# Shaping a nanobody against an archaeal DUF424 protein

A phenylalanine on a helix stands out in a site built mostly from strands, where it offers a binder an aromatic ring to lean against. The target is a DUF424 family protein, or possibly one domain of it, from a Candidatus Aenigmatarchaeota archaeon. The binder is a nanobody of 112 residues.

Target sequence: MRAQQPNPSDPKKFWCKVYQTKHEVVAAICDEDVLGRTLEDEKFKLTVNRSFYGGLLIGERVALKIMQKVTIGNLMGEHIVEVALRGGFITRENLIFIDGVPHAQFAKLNQR

Starting nanobody: EVQLVESGGGLVQAGGSLRLSCVASGIRLILHILAWYRQPPGNERDWVATILFGNINYADSVKGRFTVSRDNAKNTLYLQMNSLEPEDTATYYCWDLNNKIWGQGTLVTVSS

Every structure and outcome here comes from computation, and no affinity has been measured. Positions run sequentially along each chain rather than by an antibody numbering scheme. Each design adds substitutions to the baseline, the best nanobody so far, and is compared with it.

## Design 1: positions 32 and 52

Changing H to R at position 32 in CDR1 and L to V at position 52 in CDR2 is predicted to be severely damaging. In the baseline, H32 only grazes target Q105, while L52 rests against target L46 and H103. The variant has no reliable placement, so its contacts cannot be read. Valine may be too short to fill leucine's space, but the long, charged arginine could also be responsible.

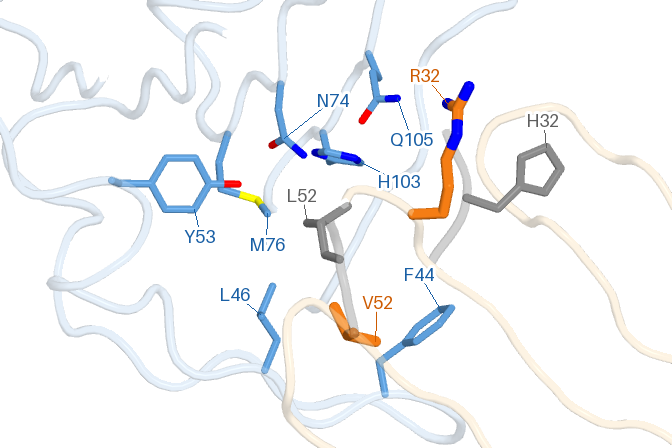
L to V at 52 and H to R at 32 near target L46, H103 and Q105, with old side chains gray, new ones orange and target residues blue. The close-ups each come from a single predicted structure, whose polar contacts are dashed; the text follows the consensus of the predictions, so the two can differ.

## Design 2: positions 30 and 53

With I to L at position 30 in CDR1 and F to M at position 53 in CDR2, the modelled interface deteriorates. Binder F53 lies against target V26 and F52, and methionine keeps only F52. Position 30 trades a faint touch on target I72 and Q105 for one on T21. Binder R28 also loses its salt bridge to target E24, and binder L31 its backbone hydrogen bond to Q105, despite new packing elsewhere. Either substitution could drive this rearrangement.

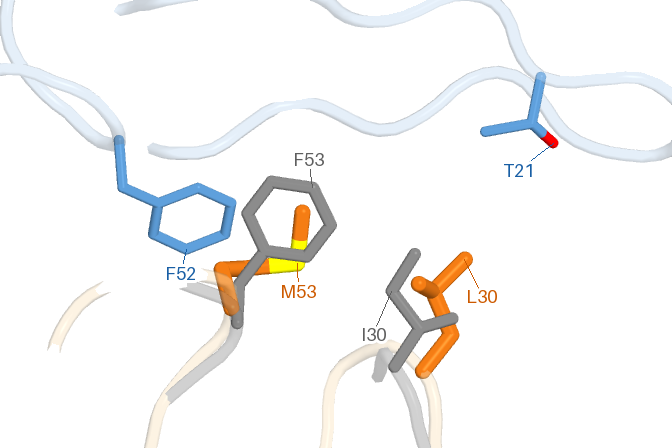
F to M at 53 and I to L at 30 with target T21 and F52, the old binder overlaid on the new pose.

## Design 3: positions 52 and 54

The CDR2 pair of L to W at position 52 and G to V at position 54 is computed to be highly unfavorable. No dependable pose emerges. Tryptophan may not fit where leucine meets target L46 and H103. Alternatively, a branched valine may strain the loop where glycine just brushes target F52.

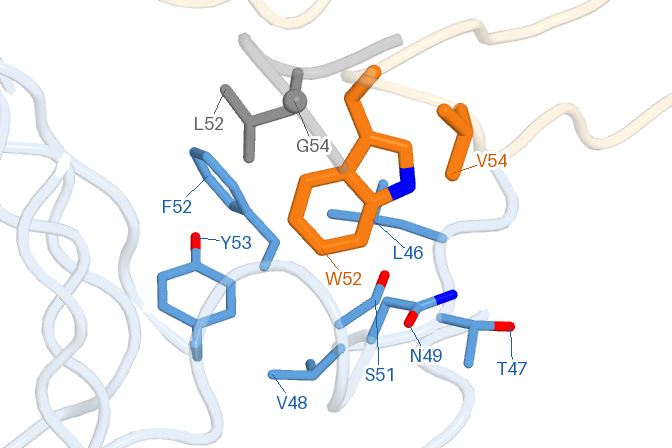
L to W at 52 and G to V at 54 near target L46, N49 and F52.

## Design 4: position 100

On its own, K to G at position 100 in CDR3 is predicted to be damaging. Neither residue makes lasting contact with the target, so the contacts do not explain the result.

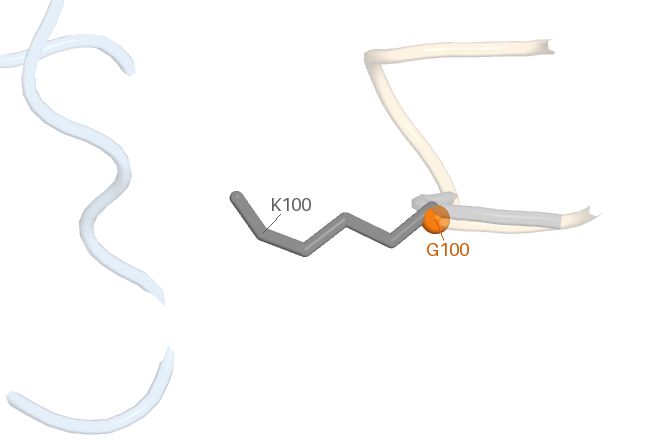
K to G at 100, the old binder overlaid on the new pose, with no target residue close enough to draw.

## Design 5: positions 30 and 52

After I to V at position 30 and L to A at position 52, the modelled interface deteriorates sharply. Binder I30 has little contact to lose, whereas alanine removes most of the side chain that meets target L46 and H103. That makes position 52 the likelier cause, though the variant cannot be placed with confidence and the substitutions are not separated. The starting nanobody remains the baseline.

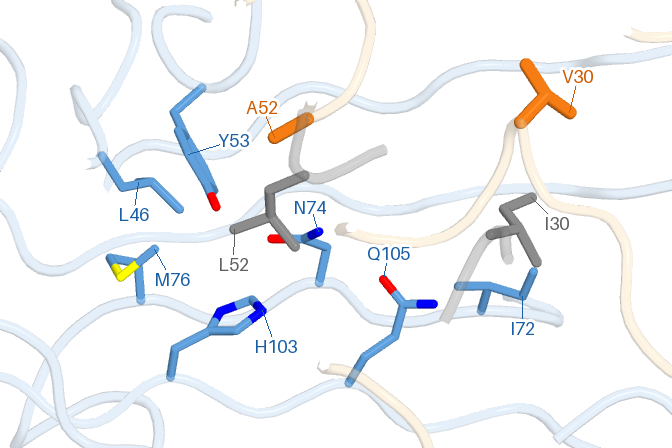
L to A at 52 and I to V at 30 near target L46, I72, H103 and Q105.

## Design 6: position 97

The substitution L to R at position 97 in CDR3 is computed to be favorable. Leucine hardly reaches target F44. Arginine lies against that ring, forms a salt bridge with target D41 and hydrogen-bonds to the backbone of target F97. Binder I33 and W95 now meet F44 as well.

Arginine seems well matched to this spot, with a hydrocarbon stem for the aromatic surface and a charged tip for the acid beyond. R97 joins the baseline.

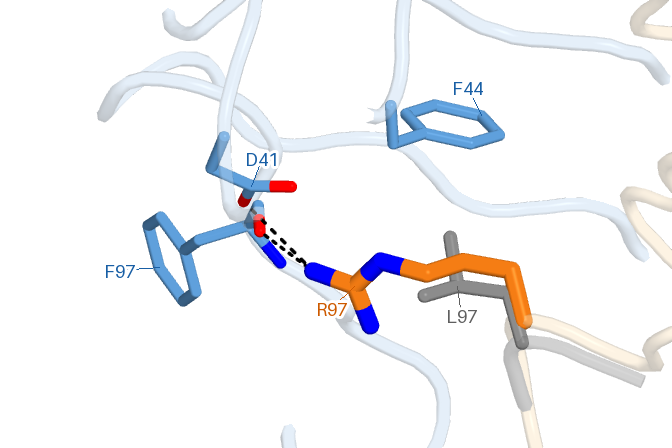
L to R at 97 with target D41, F44 and F97.

## Design 7: positions 31 and 52

Combining L to N at position 31 in CDR1 with L to I at position 52 is computed to be unfavorable. Binder L31 contacts target I72 and A107, and its backbone bonds to Q105. Asparagine sits against target F52 instead. At position 52, isoleucine keeps target L46 and gains F44 but gives up N74 and H103.

The whole pose shifts. CDR1 finds some new hydrogen bonds, but binder E44 loses its salt bridge to target K43, and binder W47 and T50 lose hold of target K45. Even an isomer of leucine may seat differently here, although N31 could share the blame.

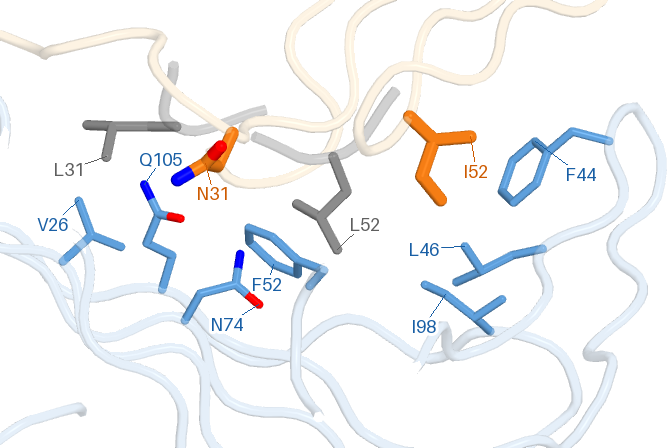
L to I at 52 and L to N at 31 with target F44, L46, F52, N74 and Q105.

## Design 8: positions 54 and 99

When G to Y at position 54 accompanies N to S at position 99 in CDR3, the modelled interface improves. Where glycine only skims target F52, tyrosine nestles against both F52 and Y19. Position 99 has no persistent contact before or after. The added aromatic packing is the natural explanation, though tyrosine is not tested alone. Both substitutions enter the baseline.

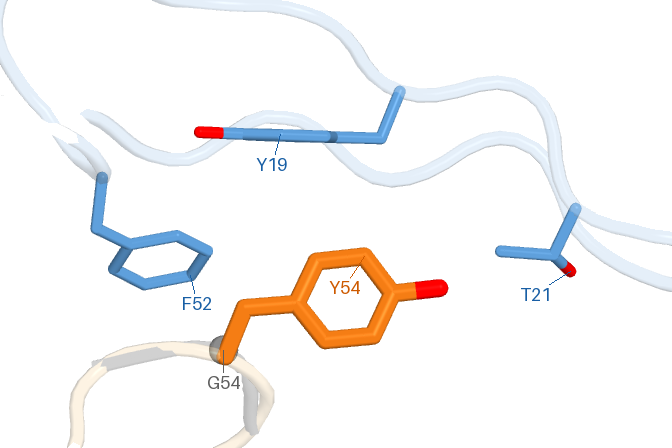
G to Y at 54 with target Y19, T21 and F52.

## Design 9: positions 54 and 55

Making Y to R at position 54 and N to Y at position 55, both in CDR2, is predicted to be very damaging. Arginine abandons target Y19 and F52 and finds no stable partner. The new Y55 touches target N49, S51 and F52 but lacks asparagine's hydrogen bonds to the backbone of T47 and N49. Farther away, binder Y37 loses its bond to the backbone of target K43. Neighboring residues gain contacts, apparently not enough to compensate.

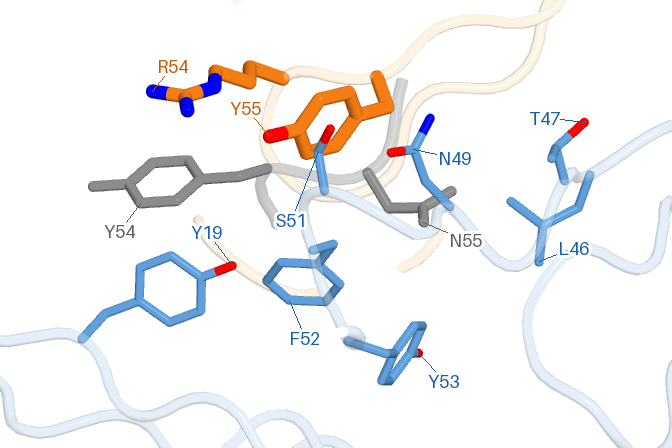
Y to R at 54 and N to Y at 55 near target Y19, T47, N49, S51 and F52.

## Design 10: position 31

The single substitution L to Q at position 31 is predicted to be tolerated, with essentially no change. Glutamine gives up target I72 and A107, lies along Q105 and preserves the backbone hydrogen bond to it. This suggests that the position does not need a hydrophobic side chain. The baseline keeps leucine.

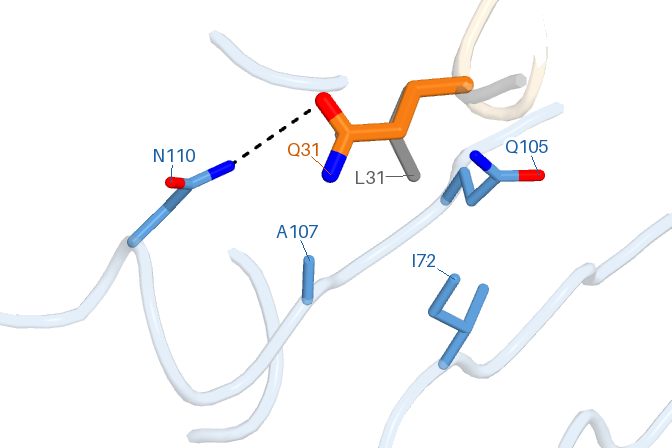
L to Q at 31 with target I72, Q105, A107 and N110.

## Design 11: positions 33 and 56

The modelled interface deteriorates greatly with I to E at position 33 in CDR1 and I to Y at position 56 in CDR2. No trustworthy pose results. Binder I33 sits among target F44, I96 and H103, a largely nonpolar setting where burying a carboxylate would probably be costly. Binder I56 bonds to target N49 through its backbone, which tyrosine could in principle retain. Glutamate is therefore the stronger suspect, though unproven.

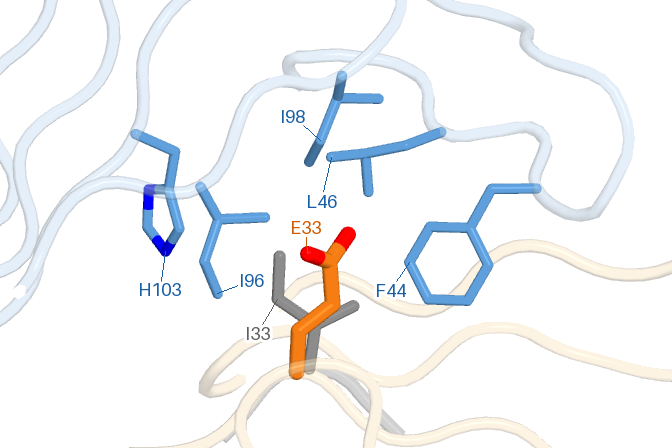
I to E at 33 near target F44, L46, I96, I98 and H103.

## Design 12: position 57

By itself, N to L at position 57 in CDR2 is computed to be strongly unfavorable. Asparagine lies along target L46 and T47 while hydrogen-bonding to the T47 backbone and to N49. Leucine is similar in size, but its side chain cannot form hydrogen bonds, and the variant has no convincing placement. The polar amide probably helps position CDR2 along this strand.

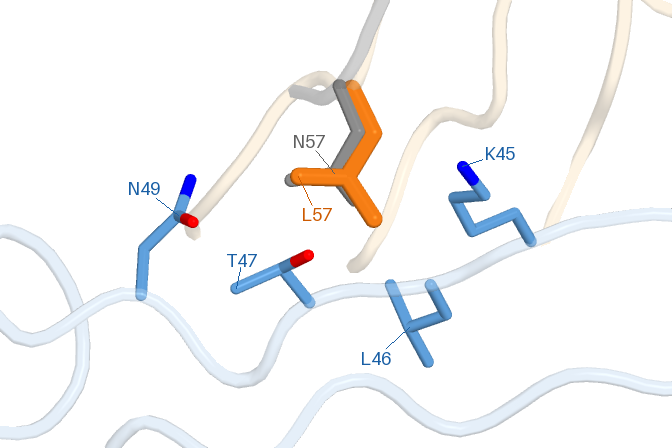
N to L at 57 near target L46, T47 and N49, the variant overlaid on the earlier design's pose.

## Design 13: positions 50 and 54

Together, T to Q at position 50 in CDR2 and Y to L at position 54 are predicted to be heavily damaging. Glutamine still contacts target F44 and L46 but loses threonine's hydrogen bond to the K45 backbone. Leucine keeps both of tyrosine's partners, target Y19 and F52, and binder N55 gains a bond to target N49. The visible loss points to position 50, where a short hydroxyl side chain may have just the right reach, but leucine could also cover the rings less well.

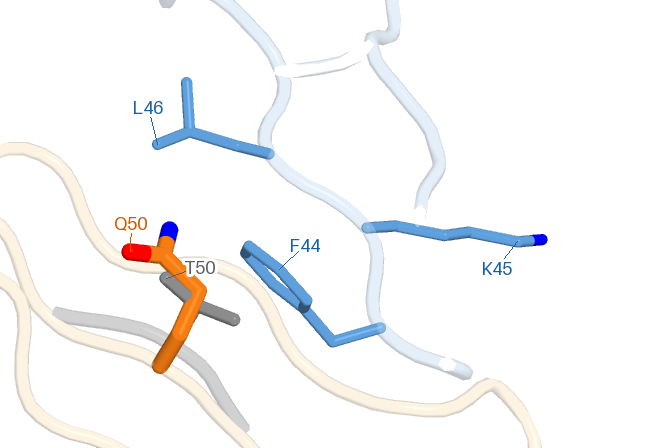
T to Q at 50 with target F44, K45 and L46.

## Design 14: positions 55 and 57

Introducing N to D at position 55 and N to D at position 57 makes the modelled interface deteriorate steeply. Both aspartates keep the original packing. D55 bonds to target N49 but no longer to the backbone of T47 or N49. D57 still bonds to T47 but loses N49, as does the backbone of binder I56.

An asparagine side chain can both donate and accept hydrogen bonds, whereas charged aspartate only accepts. Losing the donors, and bringing negative charges close together, may disrupt the network.

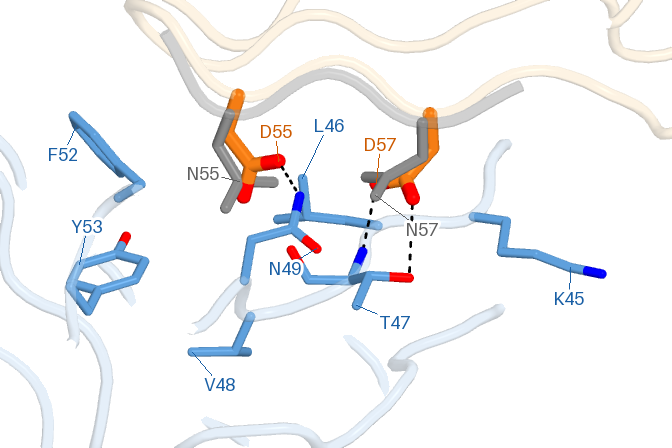
N to D at 55 and N to D at 57 with target L46, T47, N49 and F52.

## Design 15: positions 53 and 57

Pairing F to I at position 53 with N to L at position 57 is computed to be deeply unfavorable. The pose is too uncertain to interpret. Isoleucine removes the ring that meets target V26 and F52, but L57 alone is enough for such a result in design 12, so little can be inferred about position 53.

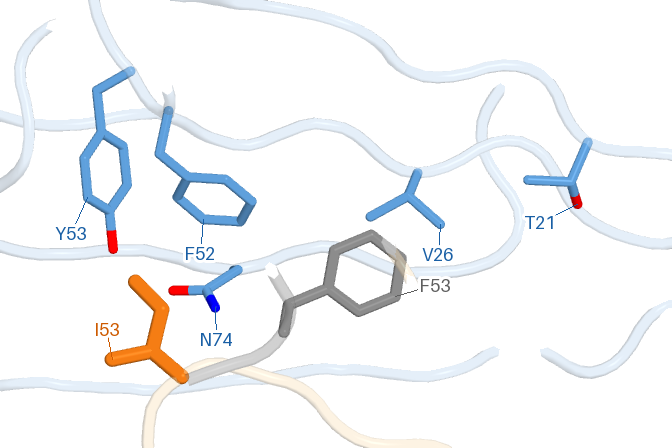
F to I at 53 near target T21, V26, F52 and N74.

## Design 16: positions 31 and 100

The combination of L to D at position 31 and K to G at position 100 is predicted to be advantageous. Aspartate gives up target I72 and A107 and hydrogen-bonds to Q105, while the backbone bond to Q105 now comes from binder I30. Binder L52 loses touch with target N74, and position 100 still has no regular partner.

The polar arrangement around Q105 is a plausible source of the gain. G100 alone is unfavorable in design 4, but that is on an earlier baseline, so neither substitution can take sole credit. Both are kept.

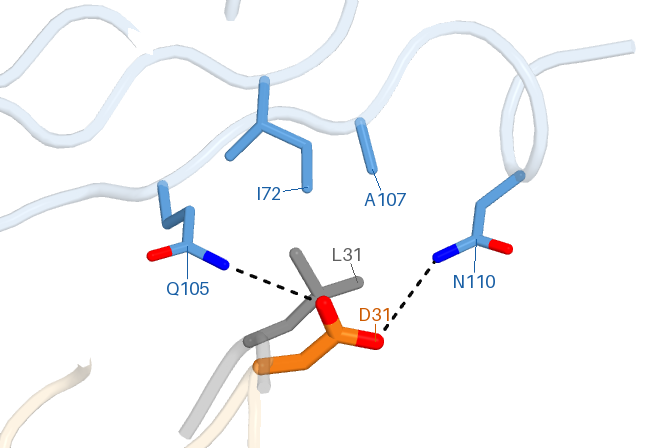
L to D at 31 with target I72, Q105, A107 and N110.

## What this target asks of a binder

Design 16 is the best overall, with a confidently modelled interface that is greatly improved over the start. It carries D31, Y54, R97, S99 and G100.

Final nanobody: EVQLVESGGGLVQAGGSLRLSCVASGIRLIDHILAWYRQPPGNERDWVATILFYNINYADSVKGRFTVSRDNAKNTLYLQMNSLEPEDTATYYCWDRNSGIWGQGTLVTVSS

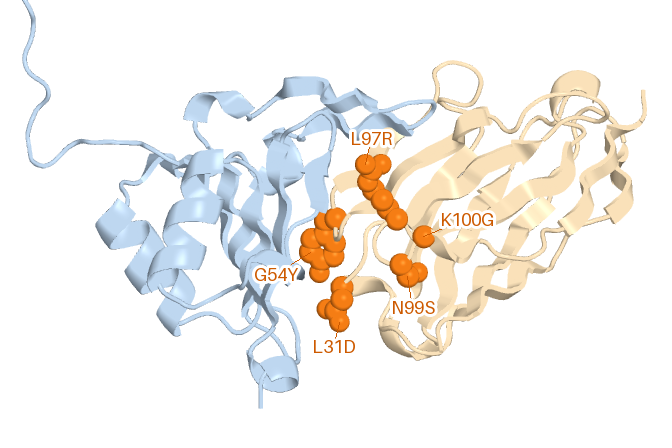
The final complex, target pale blue and binder pale orange, with side chains that differ from the start as orange spheres.

The predictions favor a CDR2 that follows target K45 through N49 with small polar side chains: T50, N55 and N57. Leucine at 57 is the clearest thing to avoid, and designs with Q50, Y55 or the paired aspartates also fare poorly.

Beside this network, they favor hydrophobic and aromatic packing. Binder I33 meets target F44 and H103, L52 meets L46 and H103, and F53 and Y54 gather around target F52. Every design that replaces L52, F53, Y54 or I33 is computed to be unfavorable, although each includes a second substitution.

Charged residues appear best placed where they have a partner. Arginine at 97, reaching across target F44 to D41, is the only gain traced to a single substitution. Binder R28 pairs with target E24, and framework E44 and D46 with target K43, though these positions are never varied. Position 31 can be polar while CDR1 holds on to target Q105. The predictions favor keeping the central packing and hydrogen bonds intact and adding matched contacts around them.